Single-residue changes in a minibinder against a Bacteroidales sigma-70 factor

The starting design is a 63-residue minibinder with two helices, set against a largely helical surface of an RNA polymerase sigma-70 factor (expansion family 1) from Bacteroidales. Every structure and effect described here comes from computational prediction, not measurement.

Target sequence: MQKENDTLLVAKLREGNKFAFEALYEKYSARLYNTIVLLVYDKSLAKDITQSSFMTIWEKRSNLDTEKSFPAYLCTIARNMVYKETERRLLHNKFVENKLKTEAEAIEEDTMDMDVSIIEKQIEQLLQSLPEVSREVFQLKRAGKLSNKEIASQLDLTERAVEAHFYRTMKLLKEELRKFIMLFLSFYFLNNC

Starting binder sequence: MEFDKILKKIAKFIRLIIKISEKQKKIKSKKKSEIDKDEKDELKSLIALLPKVFREIINYLQK

Predicted starting complex, target first:
Amino acid sequence: MQKENDTLLVAKLREGNKFAFEALYEKYSARLYNTIVLLVYDKSLAKDITQSSFMTIWEKRSNLDTEKSFPAYLCTIARNMVYKETERRLLHNKFVENKLKTEAEAIEEDTMDMDVSIIEKQIEQLLQSLPEVSREVFQLKRAGKLSNKEIASQLDLTERAVEAHFYRTMKLLKEELRKFIMLFLSFYFLNNC
Amino acid sequence: MEFDKILKKIAKFIRLIIKISEKQKKIKSKKKSEIDKDEKDELKSLIALLPKVFREIINYLQK
Repeated sequence: MQKENDTLLVAKLREGNKFAFEALYEKYSARLYNTIVLLVYDKSLAKDITQSSFMTIWEKRSNLDTEKSFPAYLCTIARNMVYKETERRLLHNKFVENKLKTEAEAIEEDTMDMDVSIIEKQIEQLLQSLPEVSREVFQLKRAGKLSNKEIASQLDLTERAVEAHFYRTMKLLKEELRKFIMLFLSFYFLNNC
Repeated sequence: MEFDKILKKIAKFIRLIIKISEKQKKIKSKKKSEIDKDEKDELKSLIALLPKVFREIINYLQK
């Protein structure tokens, strides 16, 4: 789950290395932000909490423990800020609690549609970092209206190239989704997060 | 598309985890004599759903 790269980066961050701080920020900030948006449904607040969480990491960098999970520690800081900001809404929100209780047998709500939209935005951010052709192939394949032959003709590609672009993009998306799920689990269950 | 279905399953998994976490907090904040049998049984039924939903998601993501 955690990579040895975090151990080295955390050790350097503890010593005040700004490059190590930037690397950890680039590795975790987007996934942390998207996790927080699912909890607060407020993009501005989620951005503020994400930035404040990393500021706290920097301020307390001398206390970092290289033998403990960095994402778990980050999640603990962020969770406390979410808790502080939404204490009444998260702990005493009877509407949301009752809705989830009623839906224990069927979890299909307006909240689920909003959650899918937030997860979708995580995916779109990855897609924007890819070559335009790979993004276009993925979008056409996802729409499901065209065969590989038709997509190849439309984009001036071979069918083999269409397949290669889609396979590579899907592999990247699946790995990103897996990382997002693992960060979320770390937020709630792993290492007292 | 099957991809869109997996996104919905991930959202369901996330809400299930949040609901379980909130119920565990609520039960931990109560004295043993105050813990309702129905609350404990409901928590157990929610936890029982986790492995099935998680397995479906992970199987797709590993293909």

Helix 1 makes most of the initial contacts. Binder F3 sits among target I123, F138, R142, M170 and L177, while binder L7, I10, F13, I14, I17 and I18 form a nonpolar strip, mostly along the target helix running from L177 to F189. Binder D4 and R15 form salt bridges with target R142 and D115, respectively. Helix 2 contributes F54, Y60 and L61.

(1) I10->V is a predicted winner for binding relative to the starting design. In helix 1, valine touches the same target residues as isoleucine: I119, L177 and I181. Nearby, binder A11 gains target V116 and binder I14 gains target I119, while binder D4 is no longer close to the like-charged target E120. The smaller side chain may let the helix settle more comfortably, although binder F3 and L7 lose some packing. This variant becomes the current lead.

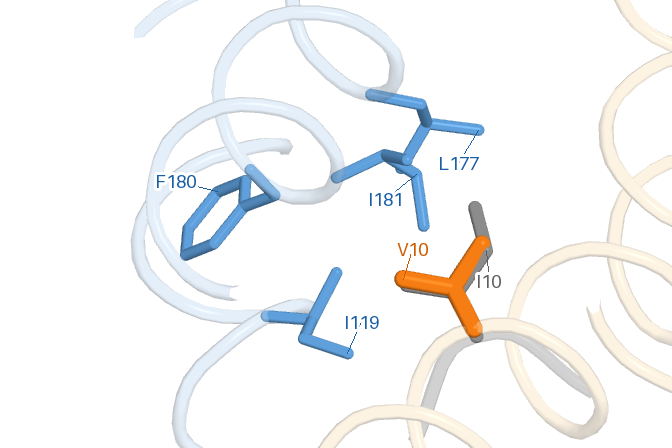
I10->V beside target I119, L177 and I181, with the earlier binder laid onto the new pose (old side chain gray, new side chain orange, target residues blue). These views use one predicted model apiece and draw its polar contacts as dashes; the text counts only contacts that most of the models share.

(2) R15->K reads as a non-event for predicted binding. In the current lead, this helix 1 arginine rests against target loop residue M114, whereas lysine only grazes target M112 and D113. Both side chains are positive and flexible, and the lost packing appears dispensable. R15 is kept.

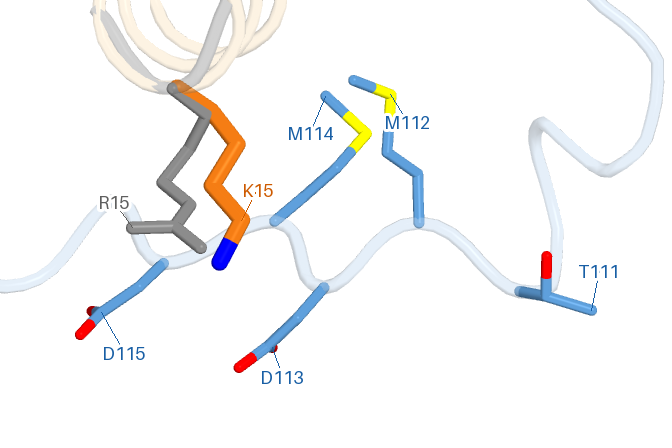
R15->K beside target M112, D113, M114 and D115.

(3) F3->H is expected to leave the binder holding the target far less tightly. Near the start of helix 1, phenylalanine fills a nonpolar site formed by target I123, F138, M170 and L173. With histidine, the binder cannot be placed reliably. A smaller, polar ring is probably a poor match for these neighbours, and F3 stays.

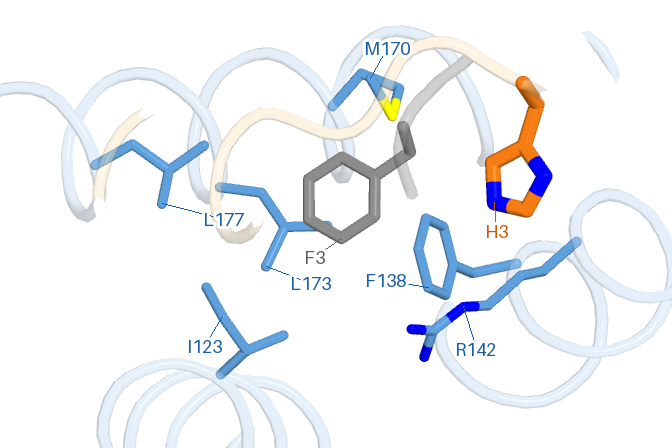
F3->H, laid onto the earlier design's pose, among target I123, F138, M170 and L173.

(4) With Q62->S, predicted binding holds steady. At the end of helix 2, glutamine lies against target E87 and L91, and the shorter serine reaches only E87. The L91 contact seems to contribute little. The current lead is unchanged.

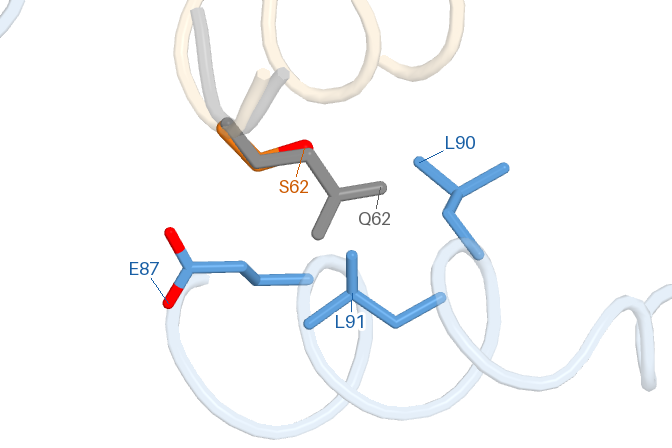
Q62->S beside target E87, L90 and L91.

(5) Q24->Y counts as a loser for modelled binding. The helix 1 glutamine hydrogen-bonds to target N192, which tyrosine merely brushes. Binder K25 replaces binder S21 as a hydrogen-bond partner of target N191, and binder I18 leaves target F184. A flexible amide plausibly suits these asparagines better than a bulky ring does. Q24 is retained.

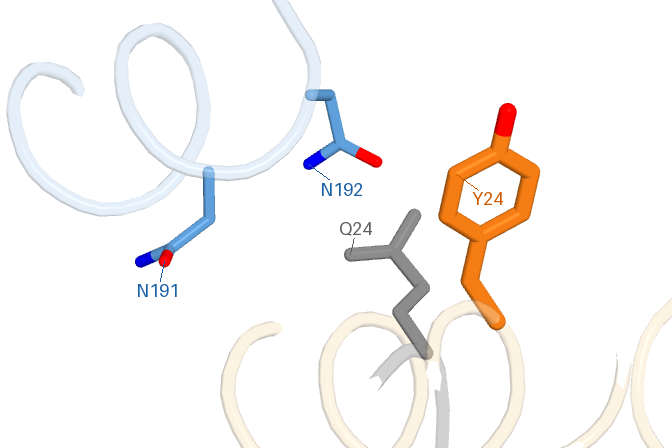
Q24->Y beside target N191 and N192.

(6) M1->E appears to make no real difference to computed binding. The N-terminal methionine lies against target R142 and F166. Glutamate could in principle pair with that arginine but scarcely reaches it. Binder F3 picks up the R142 contact, which may offset the loss. The change is not carried forward.

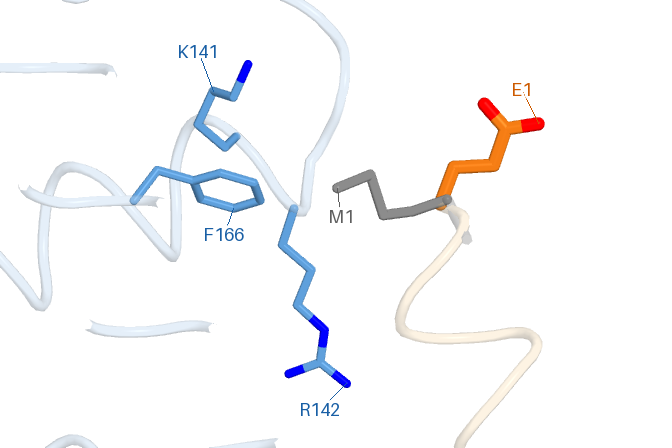
M1->E beside target K141, R142 and F166.

(7) I6->R is predicted to leave the binder much more weakly bound. The helix 1 isoleucine rests on target L177, and the arginine variant has no dependable pose from which to read contacts. The likely cause is the cost of forcing a long, charged side chain into a nonpolar interface. I6 stays.

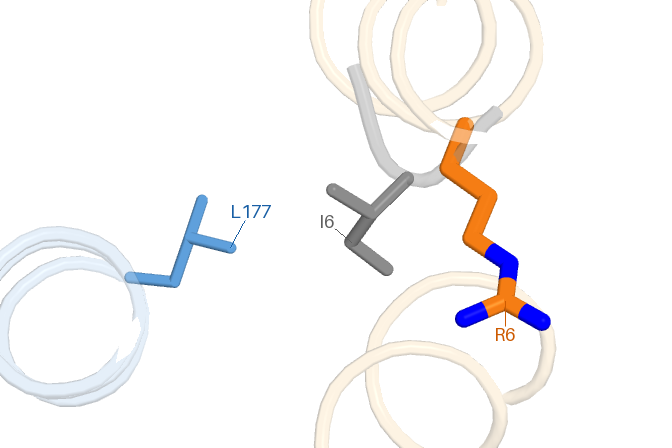
I6->R beside target L177.

(8) With K8->Y, modelled binding stays about level. This helix 1 lysine has no persistent target contact, whereas tyrosine lies against target M114 and V116, and binder K12 also gains M114. The contacts do not explain why this added packing brings no benefit. The current lead keeps K8.

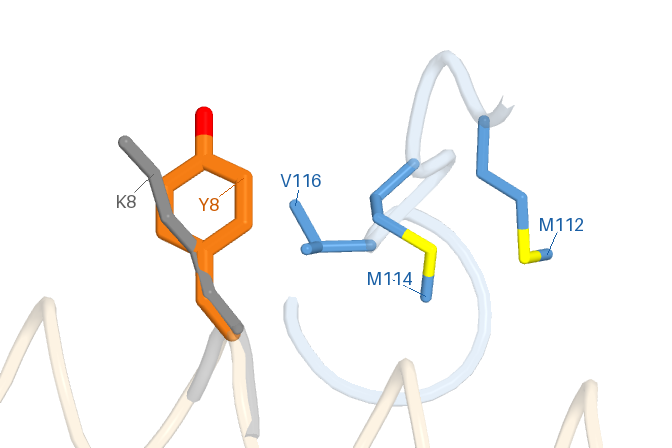
K8->Y beside target M112, M114 and V116.

(9) K63->W is best called neutral for predicted binding. The C-terminal lysine only skims target K174, while tryptophan settles against both M170 and K174. Binder Y60 loses its own contact with K174, so the large ring may partly be exchanging one contact for another. K63 remains.

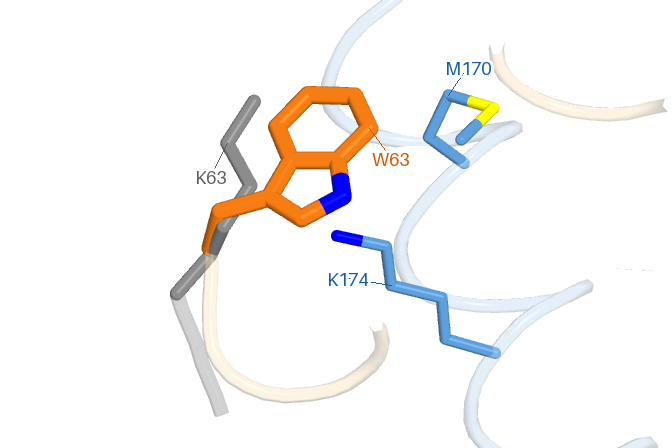
K63->W beside target M170 and K174.

(10) I14->G emerges as a gain for computed binding. In the middle of helix 1, isoleucine contacts target I119, F180 and F184, whereas glycine has only a glancing contact with F184. The adjacent binder F13 now reaches target L39 and F184, although binder I18 loses F184 and binder S21 loses its hydrogen bond to target N191. Glycine usually destabilizes a helix, but removing bulk here may allow F13 to seat better. This variant, which also carries V10, becomes the current lead.

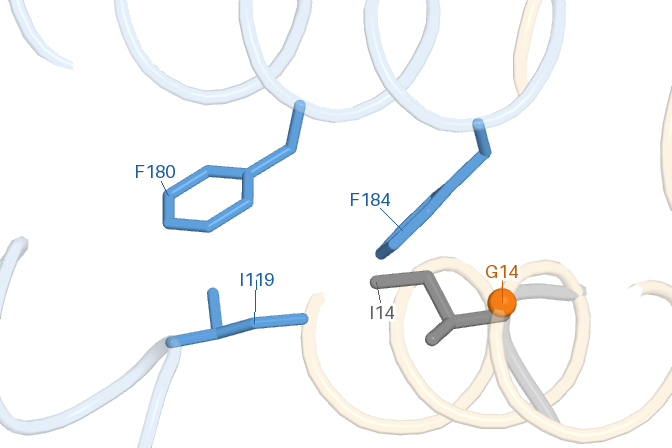
I14->G beside target I119, F180 and F184.

(11) R55->Y is expected to leave the binder bound about as tightly as before. The helix 2 arginine hydrogen-bonds to the backbone of target V40 and leans on target L90 and F95. Tyrosine preserves that bond and the F95 contact, and trades L90 for packing against target V40, T86 and L100. Either side chain seems able to supply a hydrogen-bond donor along with nonpolar surface. R55 is kept.

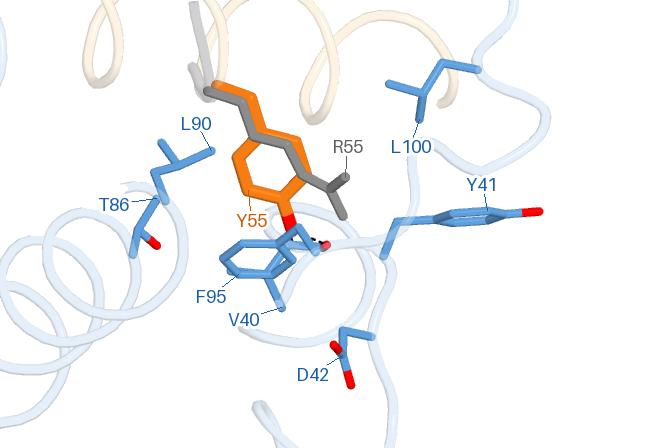
R55->Y among target V40, T86, L90, F95 and L100.

(12) With E56->L, predicted binding is essentially unchanged. Leucine removes a helix 2 negative charge from beside target E108 and touches target A104. However, binder L49 loses A104, binder R55 loses target F95, and binder F3 loses target F138. These losses may cancel any relief from repulsion. The current lead stands.

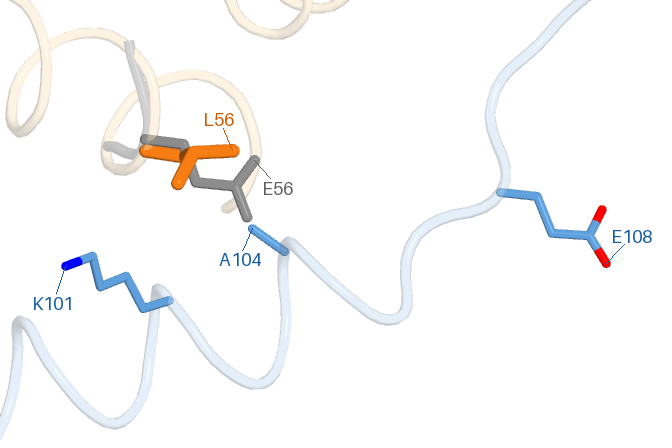
E56->L beside target K101, A104 and E108.

(13) L50->D is a heavy loser for modelled binding. The helix 2 leucine sits against the ring of target Y188, whereas aspartate makes only marginal contact with target K101. The pose shifts, separating binder V10 from target I119 and binder F54 from target L39. A short, charged side chain probably cannot replace nonpolar packing that helps position both helices. L50 stays.

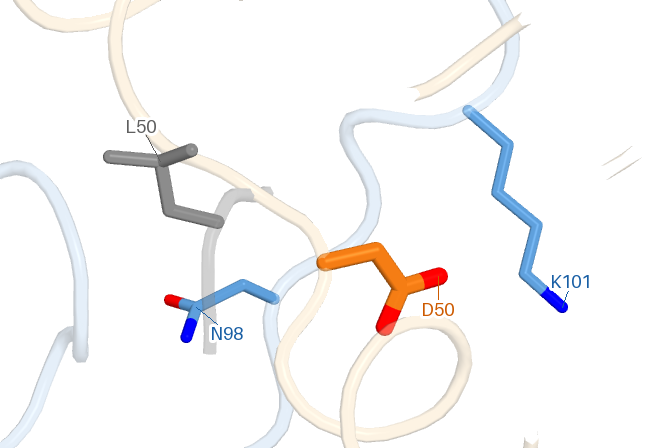
L50->D near target N98 and K101, with the earlier binder laid onto the new pose.

(14) I58->M looks like a non-event for computed binding. The helix 2 isoleucine lies against target Y83, T86, E87 and L90, and methionine keeps all but L90. The site apparently accepts another nonpolar side chain of similar size. I58 is retained.

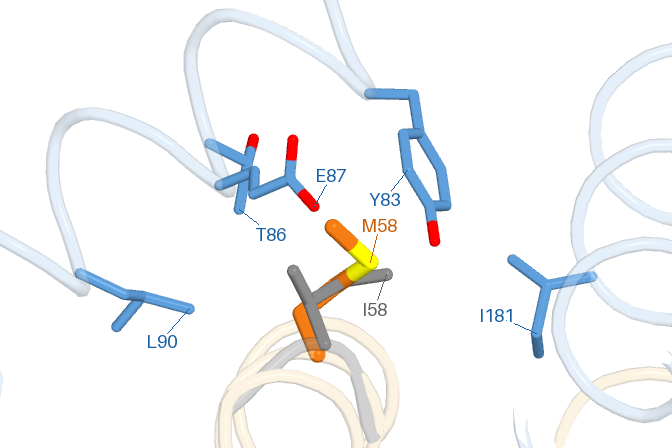
I58->M among target Y83, T86, E87 and L90.

(15) I17->F is predicted to leave the binder far less tightly bound. The helix 1 isoleucine nestles among target F184, F187 and Y188. Phenylalanine retains only F187, and binder S21 loses its contact with that residue. Despite the aromatic surroundings, the ring may be too large or the wrong shape for the space. I17 remains.

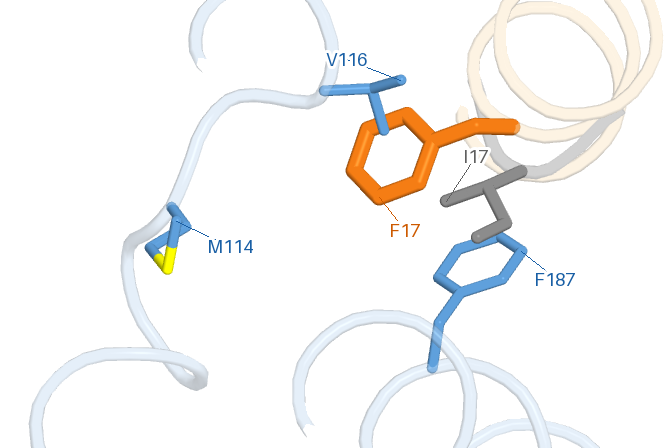
I17->F near target M114, V116 and F187, with the earlier binder laid onto the new pose.

(16) With S21->I, modelled binding holds steady. The helix 1 serine touches target F187, and isoleucine extends to target N191 as well. Binder I18 gains F187 as binder I17 loses it, suggesting that packing is redistributed without net benefit. The change is not carried forward.

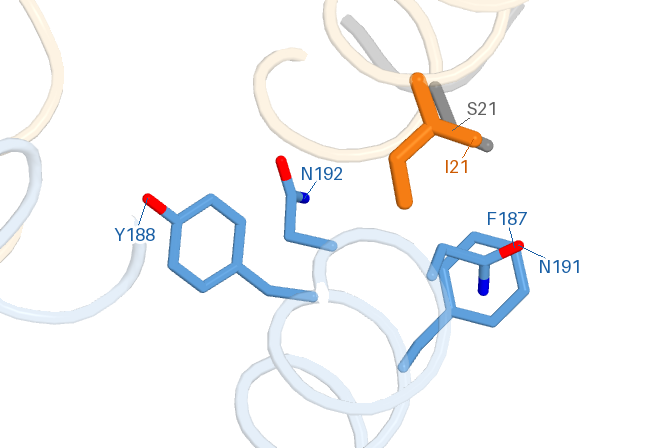
S21->I beside target F187, Y188 and N191.

The best design overall is variant 10, which combines I10->V and I14->G. It has a confidently modelled interface and is predicted to bind far better than the starting design.

Final binder sequence: MEFDKILKKVAKFGRLIIKISEKQKKIKSKKKSEIDKDEKDELKSLIALLPKVFREIINYLQK

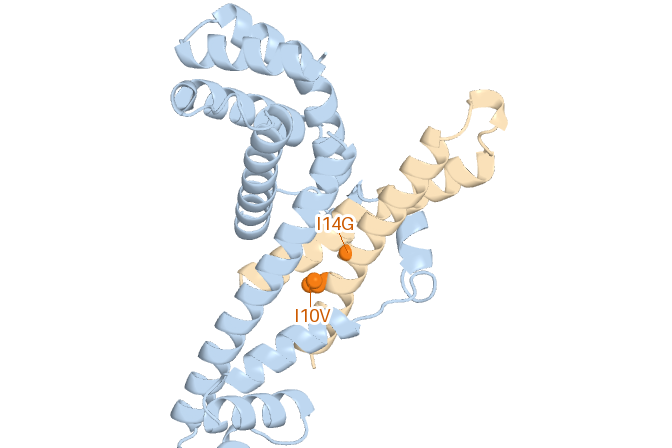
The final complex, with the target pale blue, the binder pale orange, and the changes I10->V and I14->G as orange spheres.

The predictions favor a binder that presents closely fitting nonpolar side chains from both helices. The clearest requirements are phenylalanine at binder position 3 among target I123, F138, M170 and L173, isoleucine at 6 against target L177, isoleucine at 17 among target F184, F187 and Y188, and leucine at 50 against target Y188. Less bulk is favored at binder positions 10 and 14, where valine and glycine flank F13, and glutamine at 24 suits target N192. Binder F54, R55 and I58 extend the interface along helix 2, with tyrosine tolerated at 55 and methionine at 58.

The predictions disfavor a polar ring at binder position 3, arginine at 6, aspartate at 50, and bulky aromatic rings at 17 or 24. Larger side chains at 8, 21 and 63 add contacts without a predicted gain, so the fit of the nonpolar core appears to matter more than extra contact around its edges.